# Substitutions in a nanobody against a Nocardioides cupredoxin-like protein

The target was an EfeO-type cupredoxin-like domain-containing protein from Nocardioides.

Target sequence (possibly a single domain): MALICLVGAALSACGTDDGSDGGSDGDQGSEEPVVVQITFEDGEVEPNGDRIEVGAGQPIDFEITADEPGAIHIHSDPEEEITYEAGTRTFEIEIARPGVVEVESHNLDQVIVQLEVK

Starting nanobody, numbered sequentially rather than by an antibody scheme: QVQLVESGGGLVQAGGSLRLSCAASGSNFEKYDMGWYRQAPGKERELVAAISSGGRIKYYADSVKGRFTISRDNAKNTVYLQMNSLKPEDTAVYYCAAIDPDTLEYYWGQGTQVTVSS

Predicted complex (target, then binder):
Amino acid sequence: MALICLVGAALSACGTDDGSDGGSDGDQGSEEPVVVQITFEDGEVEPNGDRIEVGAGQPIDFEITADEPGAIHIHSDPEEEITYEAGTRTFEIEIARPGVVEVESHNLDQVIVQLEVK
Amino acid sequence: QVQLVESGGGLVQAGGSLRLSCAASGSNFEKYDMGWYRQAPGKERELVAAISSGGRIKYYADSVKGRFTISRDNAKNTVYLQMNSLKPEDTAVYYCAAIDPDTLEYYWGQGTQVTVSS
């Protein structure tokens, strides 16, 4: 008569997260800026249509490097335009409303990036 | 055409604050990108801060970041520069500028003197 008792001490050690798997709470969208690097050279712009996710109200830095003056158009609500000069400048923006916001070159009539605001 | 009149300059001790105002006359103020430039004696005019037509995109020169705040009130056709923690190096004539994003033409005010004593 051999009785094998398997004592499975299952430690229900959950992962390091507590019951709020909303680890997305409080650490998204408002503290670290998203840097968008934009380059204008020889009548061309980069990026050329990239999609970038940002949080509603999250700071966004447009680091614009250009070989000549120009303007960009932001299809937010309300819409915005801002001008830049030759050289490198960083512009600060926040977008409060969720949605897709196109950023386009006014001079080139091209979409630079699409900001997916969540 | 737009006409710009600056005010709020003066003499202030280092560490002090001033608020510059730029009143625009004309029906198209909300079209223009706005900026504050400064020129110290013997130096070239430099951009200090800029603000987009809708007021949500801003630029600051590295030398003034965290100390200066640009804002605009489109209902009052006015742009402001709040200058805090002023340093003797901020001594200059400050000029308001409006930039047409379609033509990249600049319209200038006459300037206001800011003098920061040590």
């Amino acid at each position: 008569m051999a009785l094998i008792c398997l004592v499975g001490a299952a430690l229900s050690a959950c992962g390091t997260d507590d019951g709020s798997d909303g680890g997305s709470d409080g650490d998204q969208g408002s503290e670290e800026p998203v840097v968008v690097q934009i380059t204008f050279e020889d009548g061309e712009v980069e990026p050329n249509g990239d999609r970038i996710e940002v949080g509603a109200g999250q700071p966004i830095d447009f680091e614009i490097t250009a070989d000549e003056p120009g303007a960009i158009h932001i299809h937010s609500d309300p819409e915005e335009e801002i001008t830049y000069e030759a050289g490198t400048r960083t512009f600060e923006i926040e977008i409060a409303r969720p949605g897709v916001v196109e950023v386009e070159s006014h001079n080139l009539d091209q979409v630079i990036v699409q900001l997916e605001v969540k | 055409q737009v006409q710009l009149v600056e005010s709020g300059g003066g003499l202030v001790q280092a560490g002090g604050s001033l608020r510059l105002s730029c009143a625009a006359s004309g029906s198209n103020f909300e079209k223009y990108d706005m900026g504050w430039y400064r020129q110290a004696p013997g130096k070239e005019r430099e951009l200090v801060a800029a603000i987009s037509s809708g007021g949500r995109i801003k630029y600051y020169a590295d030398s003034v970041k965290g100390r200066f705040t640009i804002s605009r009130d489109n209902a009052k056709n006015t742009v402001y520069l709040q200058m805090n923690s002023l340093k003797p190096e901020d001594t200059a004539v400050y000029y308001c500028a409006a930039i047409d994003p379609d033509t990249l033409e600049y319209y200038w005010g006459q300037g206001t003197q800011v003098t920061v004593s040590s």

All the structures and binding outcomes here were predicted by computer, and none was measured.

## Tyr59Asp

In the starting nanobody, the initial working design, CDR2 residue Tyr59 lay against the target's Arg89 and Phe91. The predicted verdict on Tyr59Asp was strongly detrimental. No reliable binding pose emerged. A short carboxylate was probably a poor replacement for a ring that could cover both a phenylalanine and the flank of an arginine.

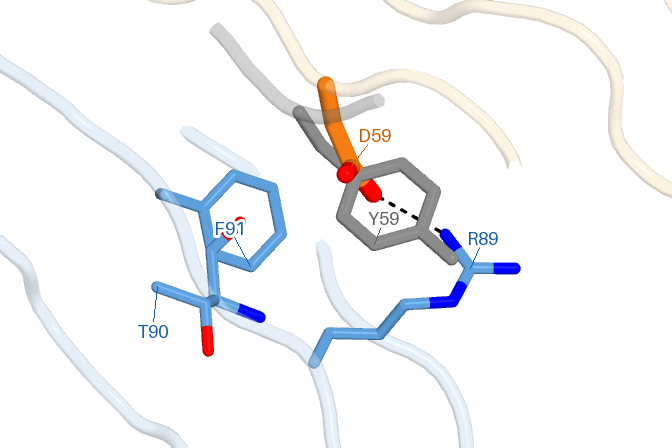
Tyr59Asp beside target Arg89, Thr90 and Phe91, with the old side chain gray, the new one orange and target residues blue. Only one of the repeated predictions is pictured each time, with dashes for its possible hydrogen bonds; some don't hold up in repeat predictions, and the text doesn't count them.

## Gly55Phe/Asp102Tyr/Leu104Val

Gly55 in CDR2 grazed target Glu80. In CDR3, Asp102 hydrogen-bonded to target His106 while sitting near the like-charged Glu81, and Leu104 rested on target Pro69 and Gly70. This mutant's predicted affinity came out far behind the working design's. The model could not place it with confidence, and no single substitution could be blamed.

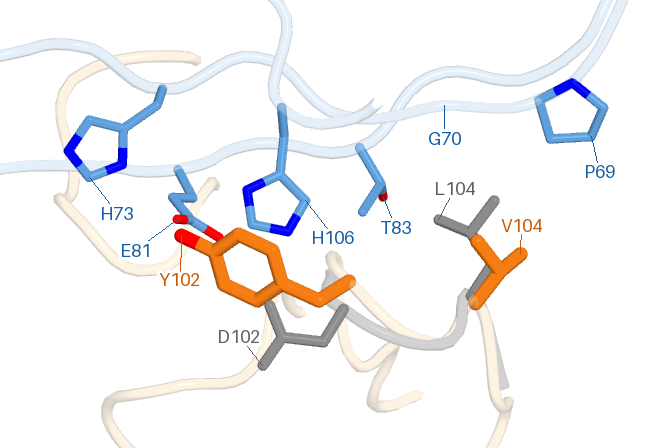
Leu104Val and Asp102Tyr, superimposed on the earlier pose, near target Pro69, Gly70, Glu81 and His106.

## Asp33Lys/Tyr59Ala/Ile99Asn

Asp33 in CDR1 touched target Ile82 and Thr83, hydrogen-bonding to the latter's side chain and backbone. Tyr59 covered target Arg89 and Phe91, and Ile99 in CDR3 leaned on Thr83. From what the model said, the trio likely diminished binding.

Ala59 still reached both partners, but Lys33 only brushed Thr83 and Asn99 held no stable contact. The pose shifted, and the nanobody's Tyr37 and Ser52 lost their hydrogen bonds to target Glu85 and Glu80, respectively. A looser hold around Thr83 may have outweighed a new salt bridge between nanobody Lys65 and target Asp61.

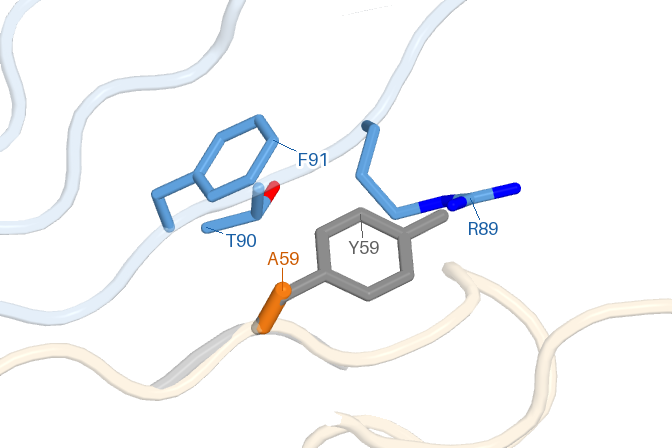
Tyr59Ala, with the two binders superimposed, beside target Arg89, Thr90 and Phe91.

## Tyr106Trp

Tyr106 in CDR3 donated a hydrogen bond to target Glu85. Scoring Tyr106Trp suggested much poorer binding, with no dependable pose. Tryptophan is bulkier and carries its donor in a different place, so it may have been unable to stand in for the tyrosine hydroxyl.

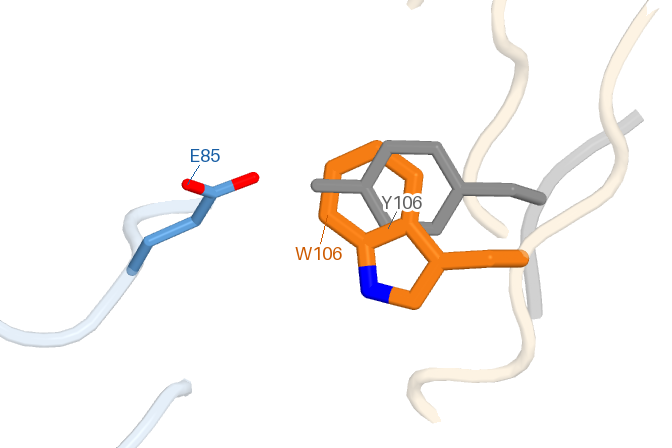
Tyr106Trp next to target Glu85.

## Ser53Thr

Ser53 in CDR2 made a backbone-to-backbone hydrogen bond with Glu81, on a target strand. The model suggested that Ser53Thr left affinity much higher than before, and this mutant became the working design.

Thr53 kept that bond, added another to the Glu81 backbone and packed against the residue. In CDR3, Pro101 and Leu104 also gained contact with target Thr83. Threonine's β-branch favors extended backbones, so it plausibly steadied the pairing while its methyl group added contact surface.

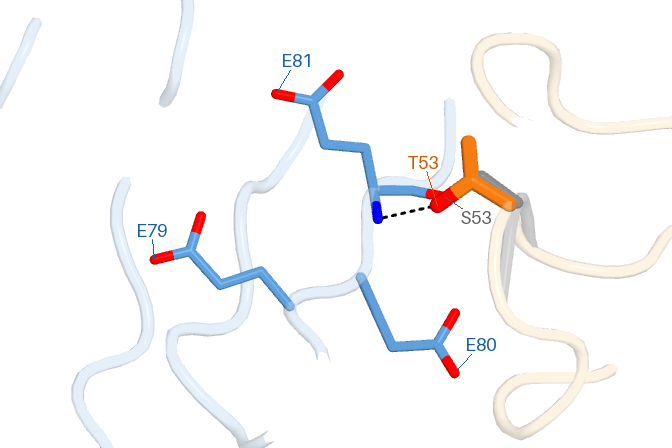
Ser53Thr alongside target Glu79, Glu80 and Glu81.

## Tyr59Glu

Tyr59 still lay across target Arg89 and Phe91. The computed verdict on Tyr59Glu was heavily detrimental. Glu59 touched both residues and even formed a salt bridge with Arg89. Taken with the aspartate result, this suggested that an ion pair could not repay the loss of the ring and the cost of placing a charge against Phe91.

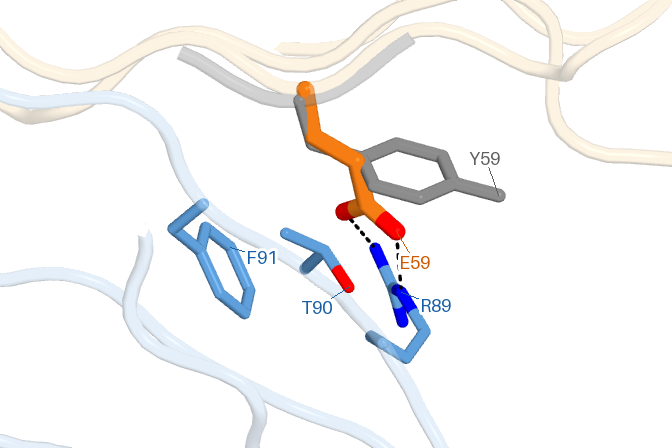
Tyr59Glu beside target Arg89, Thr90 and Phe91.

## Asp33Asn/Thr53Ser/Ile99Leu

Asp33 held target Ile82 and Thr83, Thr53 bonded to and packed against target Glu81, and Ile99 touched Thr83. Set against the working design, the mutant's modelled affinity fell far behind, and it had no trustworthy pose. Undoing the helpful threonine probably contributed, though the other two substitutions were not tested separately.

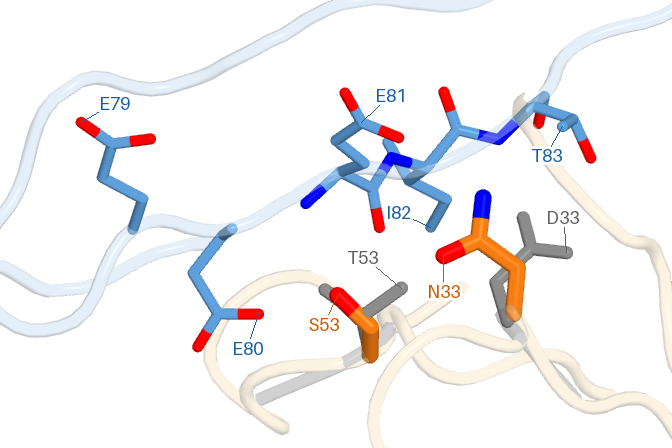
Asp33Asn and Thr53Ser, superimposed on the earlier pose, along target Glu79 through Thr83.

## Ser52Asp

Ser52 in CDR2 hydrogen-bonded to target Glu80 and sat against Ile82. According to the model, Ser52Asp likely weakened binding severely. No convincing complex formed. The substitution would have pushed a larger, negative side chain between a glutamate and a hydrophobic residue, inviting both repulsion and crowding.

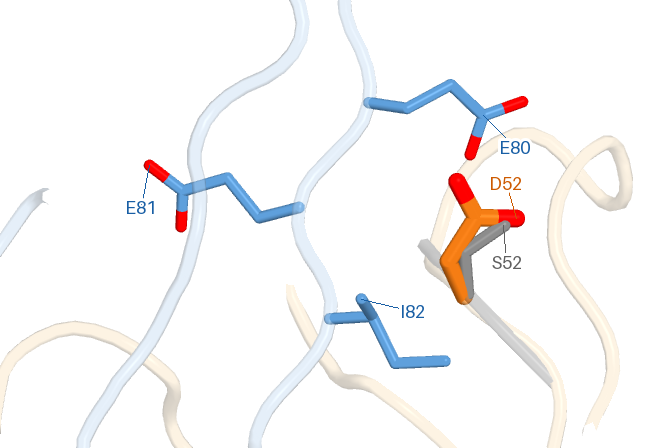
Ser52Asp, superimposed on the earlier pose, near target Glu80, Glu81 and Ile82.

## Arg56Tyr

Arg56 in CDR2 hydrogen-bonded to target Ser76 and the Pro78 backbone, packed on Pro78 and Glu80, and held Glu80 through both a salt bridge and its own backbone. Scoring Arg56Tyr suggested essentially unchanged binding, so arginine stayed. Tyr56 retained only the packing and the backbone bond to Glu80, implying that the guanidinium's interactions were replaceable.

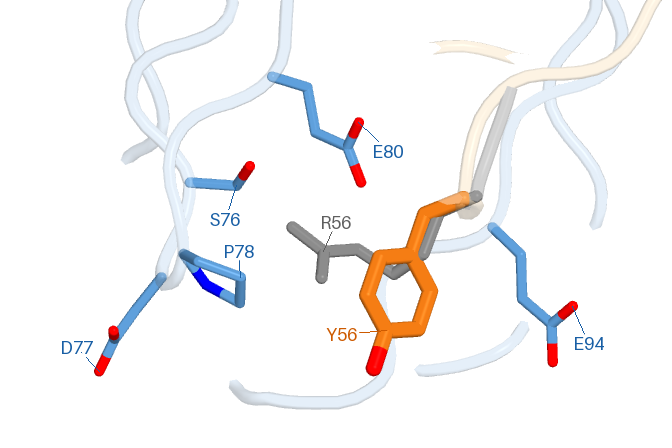
Arg56Tyr among target Ser76, Asp77, Pro78, Glu80 and Glu94.

## Asp33Gly

Asp33 packed against target Ile82 and Thr83 and hydrogen-bonded to Thr83. The model put affinity after Asp33Gly lower than before. Gly33 made no lasting contact, nanobody Ser52 came away from Ile82, and Pro101 and Leu104 came away from Thr83. Some side chain at position 33 seemed necessary to keep the surrounding loops seated.

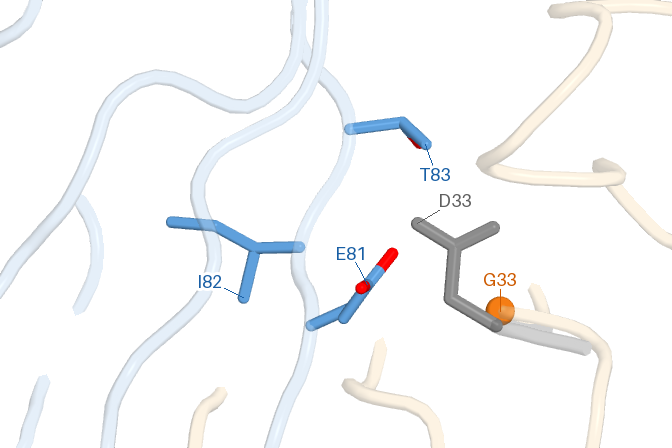
Asp33Gly opposite target Glu81, Ile82 and Thr83.

## Asp33Ser/Gly54His/Ile57Leu

Asp33 again held target Ile82 and Thr83. In CDR2, the Gly54 backbone bonded to target Glu80, and Ile57 sat on a hydrophobic patch formed by target Ile74, Ile82, Phe91 and Ile93. The predicted verdict was beneficial, and all three substitutions entered the working design.

Ser33 kept the Ile82 contact and a hydrogen bond to Thr83. His54 preserved the Glu80 bond, packed on target Pro78 and bonded to the Glu79 backbone. Leu57 traded Phe91 for target Phe62 and Glu80. Nearby, Thr53 gained a backbone bond to Glu80, while Arg56 lost its salt bridge. A closer CDR2 fit or less negative charge facing this acidic target could explain the gain, but the contributions could not be separated.

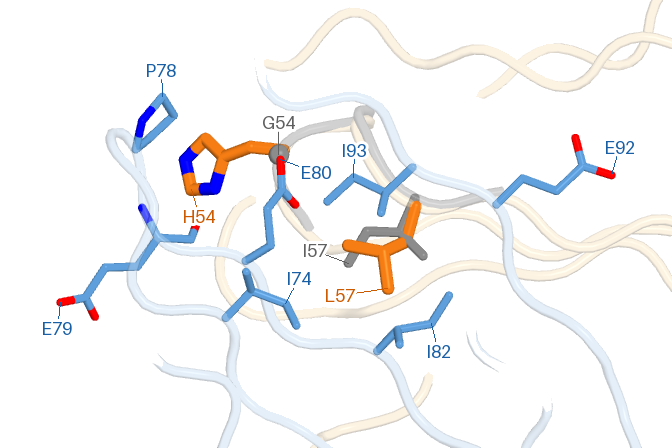
Ile57Leu and Gly54His near target Ile74, Pro78, Glu79, Glu80, Ile82 and Ile93.

## Ser52Gly

Ser52 now packed against target Glu80 and Ile82 and still hydrogen-bonded to Glu80. The predicted affinity of Ser52Gly came out ahead, making it the working design.

Gly52 only skimmed target Glu80 through Ile82. Nanobody Leu57 picked up Phe91 and released Phe62, and Arg56 lost its bonds to target Ser76 and Pro78. The contacts did not readily explain the gain, though a tight spot that preferred no side chain would also fit the aspartate result.

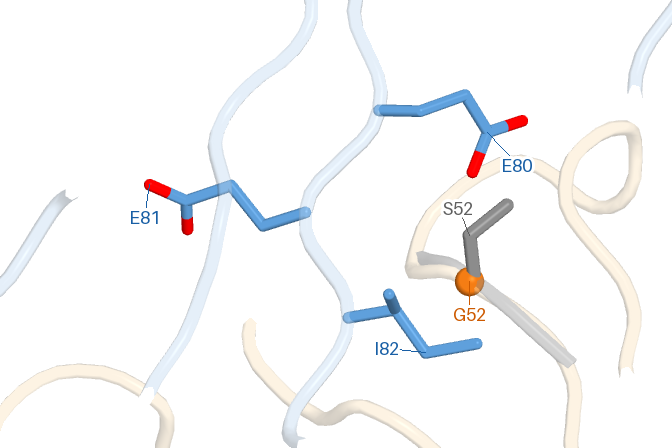
Ser52Gly facing target Glu80, Glu81 and Ile82.

## Leu104Ile

Leu104 rested on target Pro69 and Gly70. From what the model said, Leu104Ile likely had no effect on binding, and leucine was kept. Ile104 touched only Gly70, so the Pro69 contact appeared to be worth little.

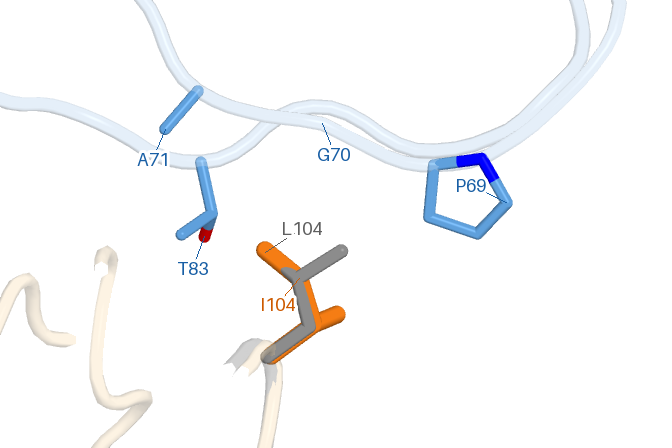
Leu104Ile near target Pro69, Gly70, Ala71 and Thr83.

## Ser33Ile/Ile51Val/Asp100Ser

Ser33 touched target Ile82 and by now hydrogen-bonded to both the side chain and backbone of Thr83. Ile51 in CDR2 and Asp100 in CDR3 made only glancing contact with Ile82 and Thr83, respectively. Scoring this mutant suggested poorer binding.

Val51 and Ser100 stayed marginal, while Ile33 packed along target Glu81 through Thr83 without hydrogen bonds. Nanobody Tyr37 lost its bond to Glu85, and Pro101 left Thr83. Bulk at position 33 was a plausible but unproven cause.

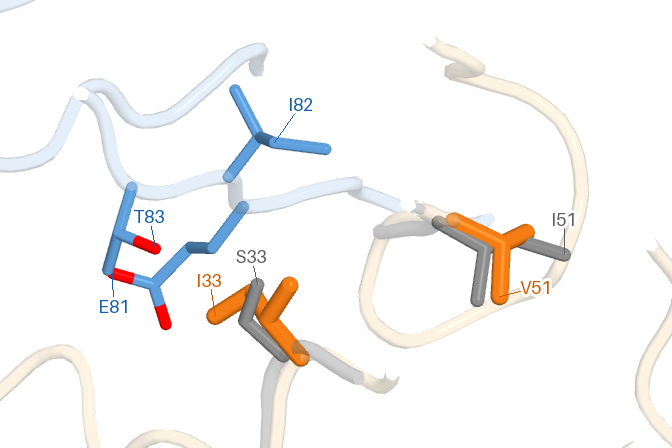
Ser33Ile and Ile51Val beside target Glu81, Ile82 and Thr83.

## His54Ala/Leu57Met/Asp102Pro

His54 contacted target Pro78, Glu79 and Glu80, Leu57 filled the hydrophobic patch, and Asp102 hydrogen-bonded to target His106. The model suggested that this combination left affinity about where it was, and it was not carried forward.

Ala54 kept the backbone bond to Glu80 but lost Pro78 and Glu79. Met57 covered the patch and extended to target Phe62, while Pro102 packed against His106 instead of bonding to it. Either these positions were tolerant or gains and losses cancelled.

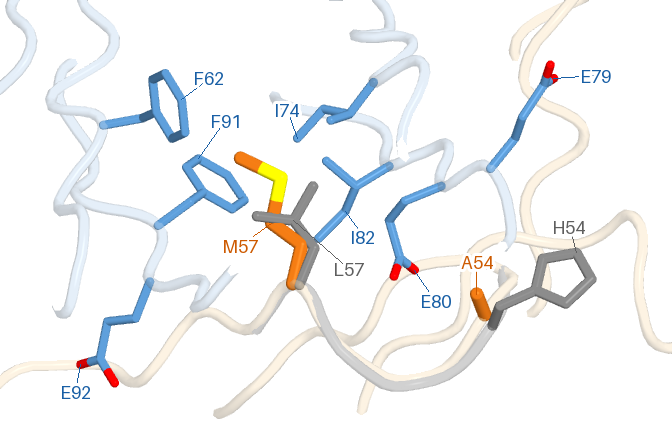
Leu57Met and His54Ala near target Phe62, Ile74, Glu79, Glu80, Ile82 and Phe91.

## Ile99Arg

Ile99 leaned on target Thr83. The computed verdict on Ile99Arg was inconsequential, so isoleucine remained. Arg99 kept that packing and formed a salt bridge with target Glu85, but nanobody Tyr37 lost its bond to the same glutamate, and Ser33 lost its bond to the Thr83 backbone. The exchange apparently broke even.

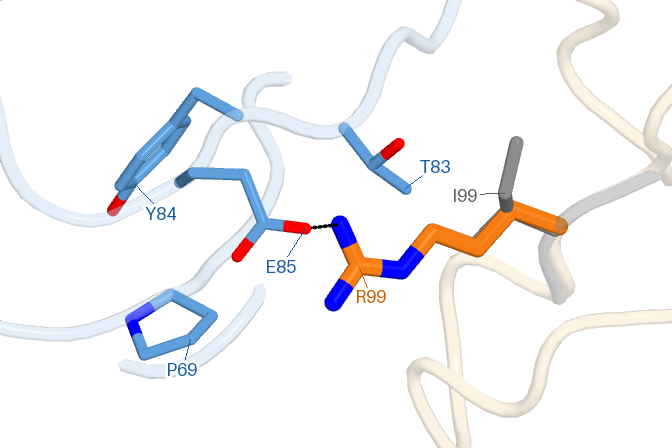
Ile99Arg near target Pro69, Thr83, Tyr84 and Glu85.

## Ile51Pro

Ile51 had only a slight brush with target Ile82. The modelled affinity of Ile51Pro came out even with the working design, which was retained. Pro51 was equally peripheral, and Ser33 gained packing on target Thr83 as Pro101 lost it. This side chain seemed to contribute little to the interface.

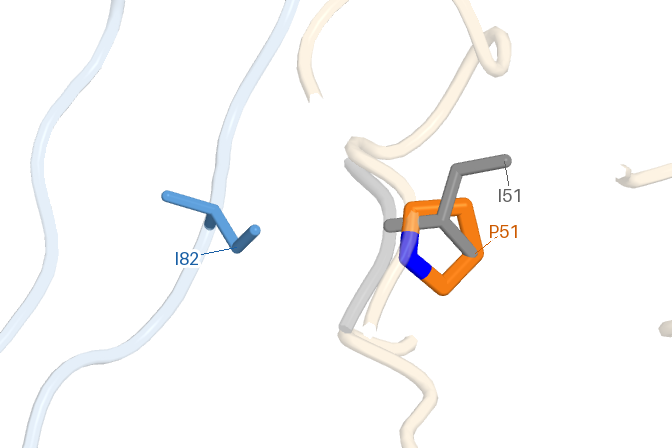
Ile51Pro next to target Ile82.

## Ser33Arg

Ser33 sat against target Ile82 and hydrogen-bonded to Thr83. By the model's account, Ser33Arg likely diminished binding sharply, leaving no credible pose. Despite the target's many acidic residues, arginine was probably too large here, consistent with the mutants carrying lysine or isoleucine at this position.

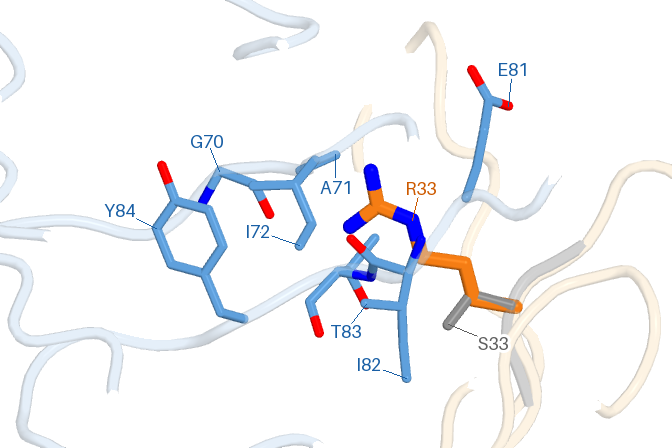
Ser33Arg, superimposed on the earlier pose, near target Gly70 through Ile72 and Glu81 through Tyr84.

## Ser33Ala

Ser33 contributed both Ile82 packing and hydrogen bonds to Thr83 on the target. Scoring Ser33Ala suggested unchanged binding, and serine stayed. Ala33 kept only the Ile82 contact, and Pro101 slipped off Thr83. Alongside the earlier glycine result, this implied that a small side chain against Ile82 mattered more than the hydrogen bonds.

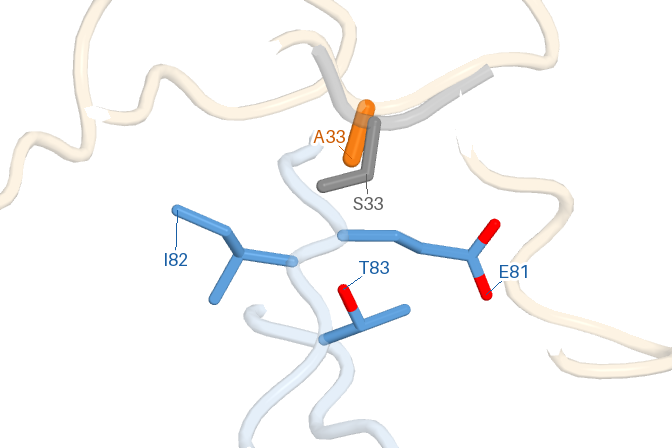
Ser33Ala opposite target Glu81, Ile82 and Thr83.

## The resulting design

The best design overall was Asp33Ser/Ser52Gly/Ser53Thr/Gly54His/Ile57Leu. It had a confidently modelled interface and was predicted to bind far better than the starting nanobody.

Final sequence: QVQLVESGGGLVQAGGSLRLSCAASGSNFEKYSMGWYRQAPGKERELVAAIGTHGRLKYYADSVKGRFTISRDNAKNTVYLQMNSLKPEDTAVYYCAAIDPDTLEYYWGQGTQVTVSS

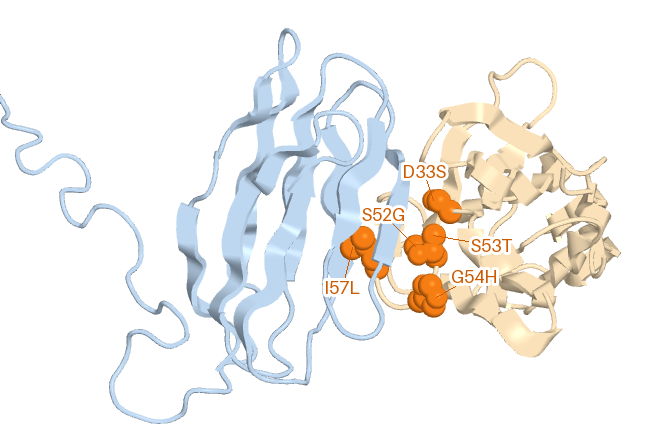
The final complex, with the target pale blue, the nanobody pale orange and the side chains that differ from the start as orange spheres.

## What this target wanted from a binder

The predictions favored a CDR2 fitted closely to the target's strands, with backbone bonds from nanobody residues 53 through 56 to Glu80 and Glu81, and from Lys58 to Glu92. Threonine at 53 gave the largest gain from a single substitution, and glycine beat serine at 52. Position 57 suited an aliphatic side chain covering target Ile74, Ile82, Phe91 and Ile93.

Elsewhere, the model favored serine or alanine at 33 against target Ile82, tyrosine at 59 over Arg89 and Phe91, and tyrosine at 106, which shared Glu85 with framework Tyr37. Nanobody positions 51, 56, 99 and 104 each tolerated an alternative without improving.

The predictions argued against acids at 52 or 59, tryptophan at 106, and either glycine or a bulky residue at 33. Charge pairing alone was a poor guide, since no mutant that added a salt bridge improved predicted binding.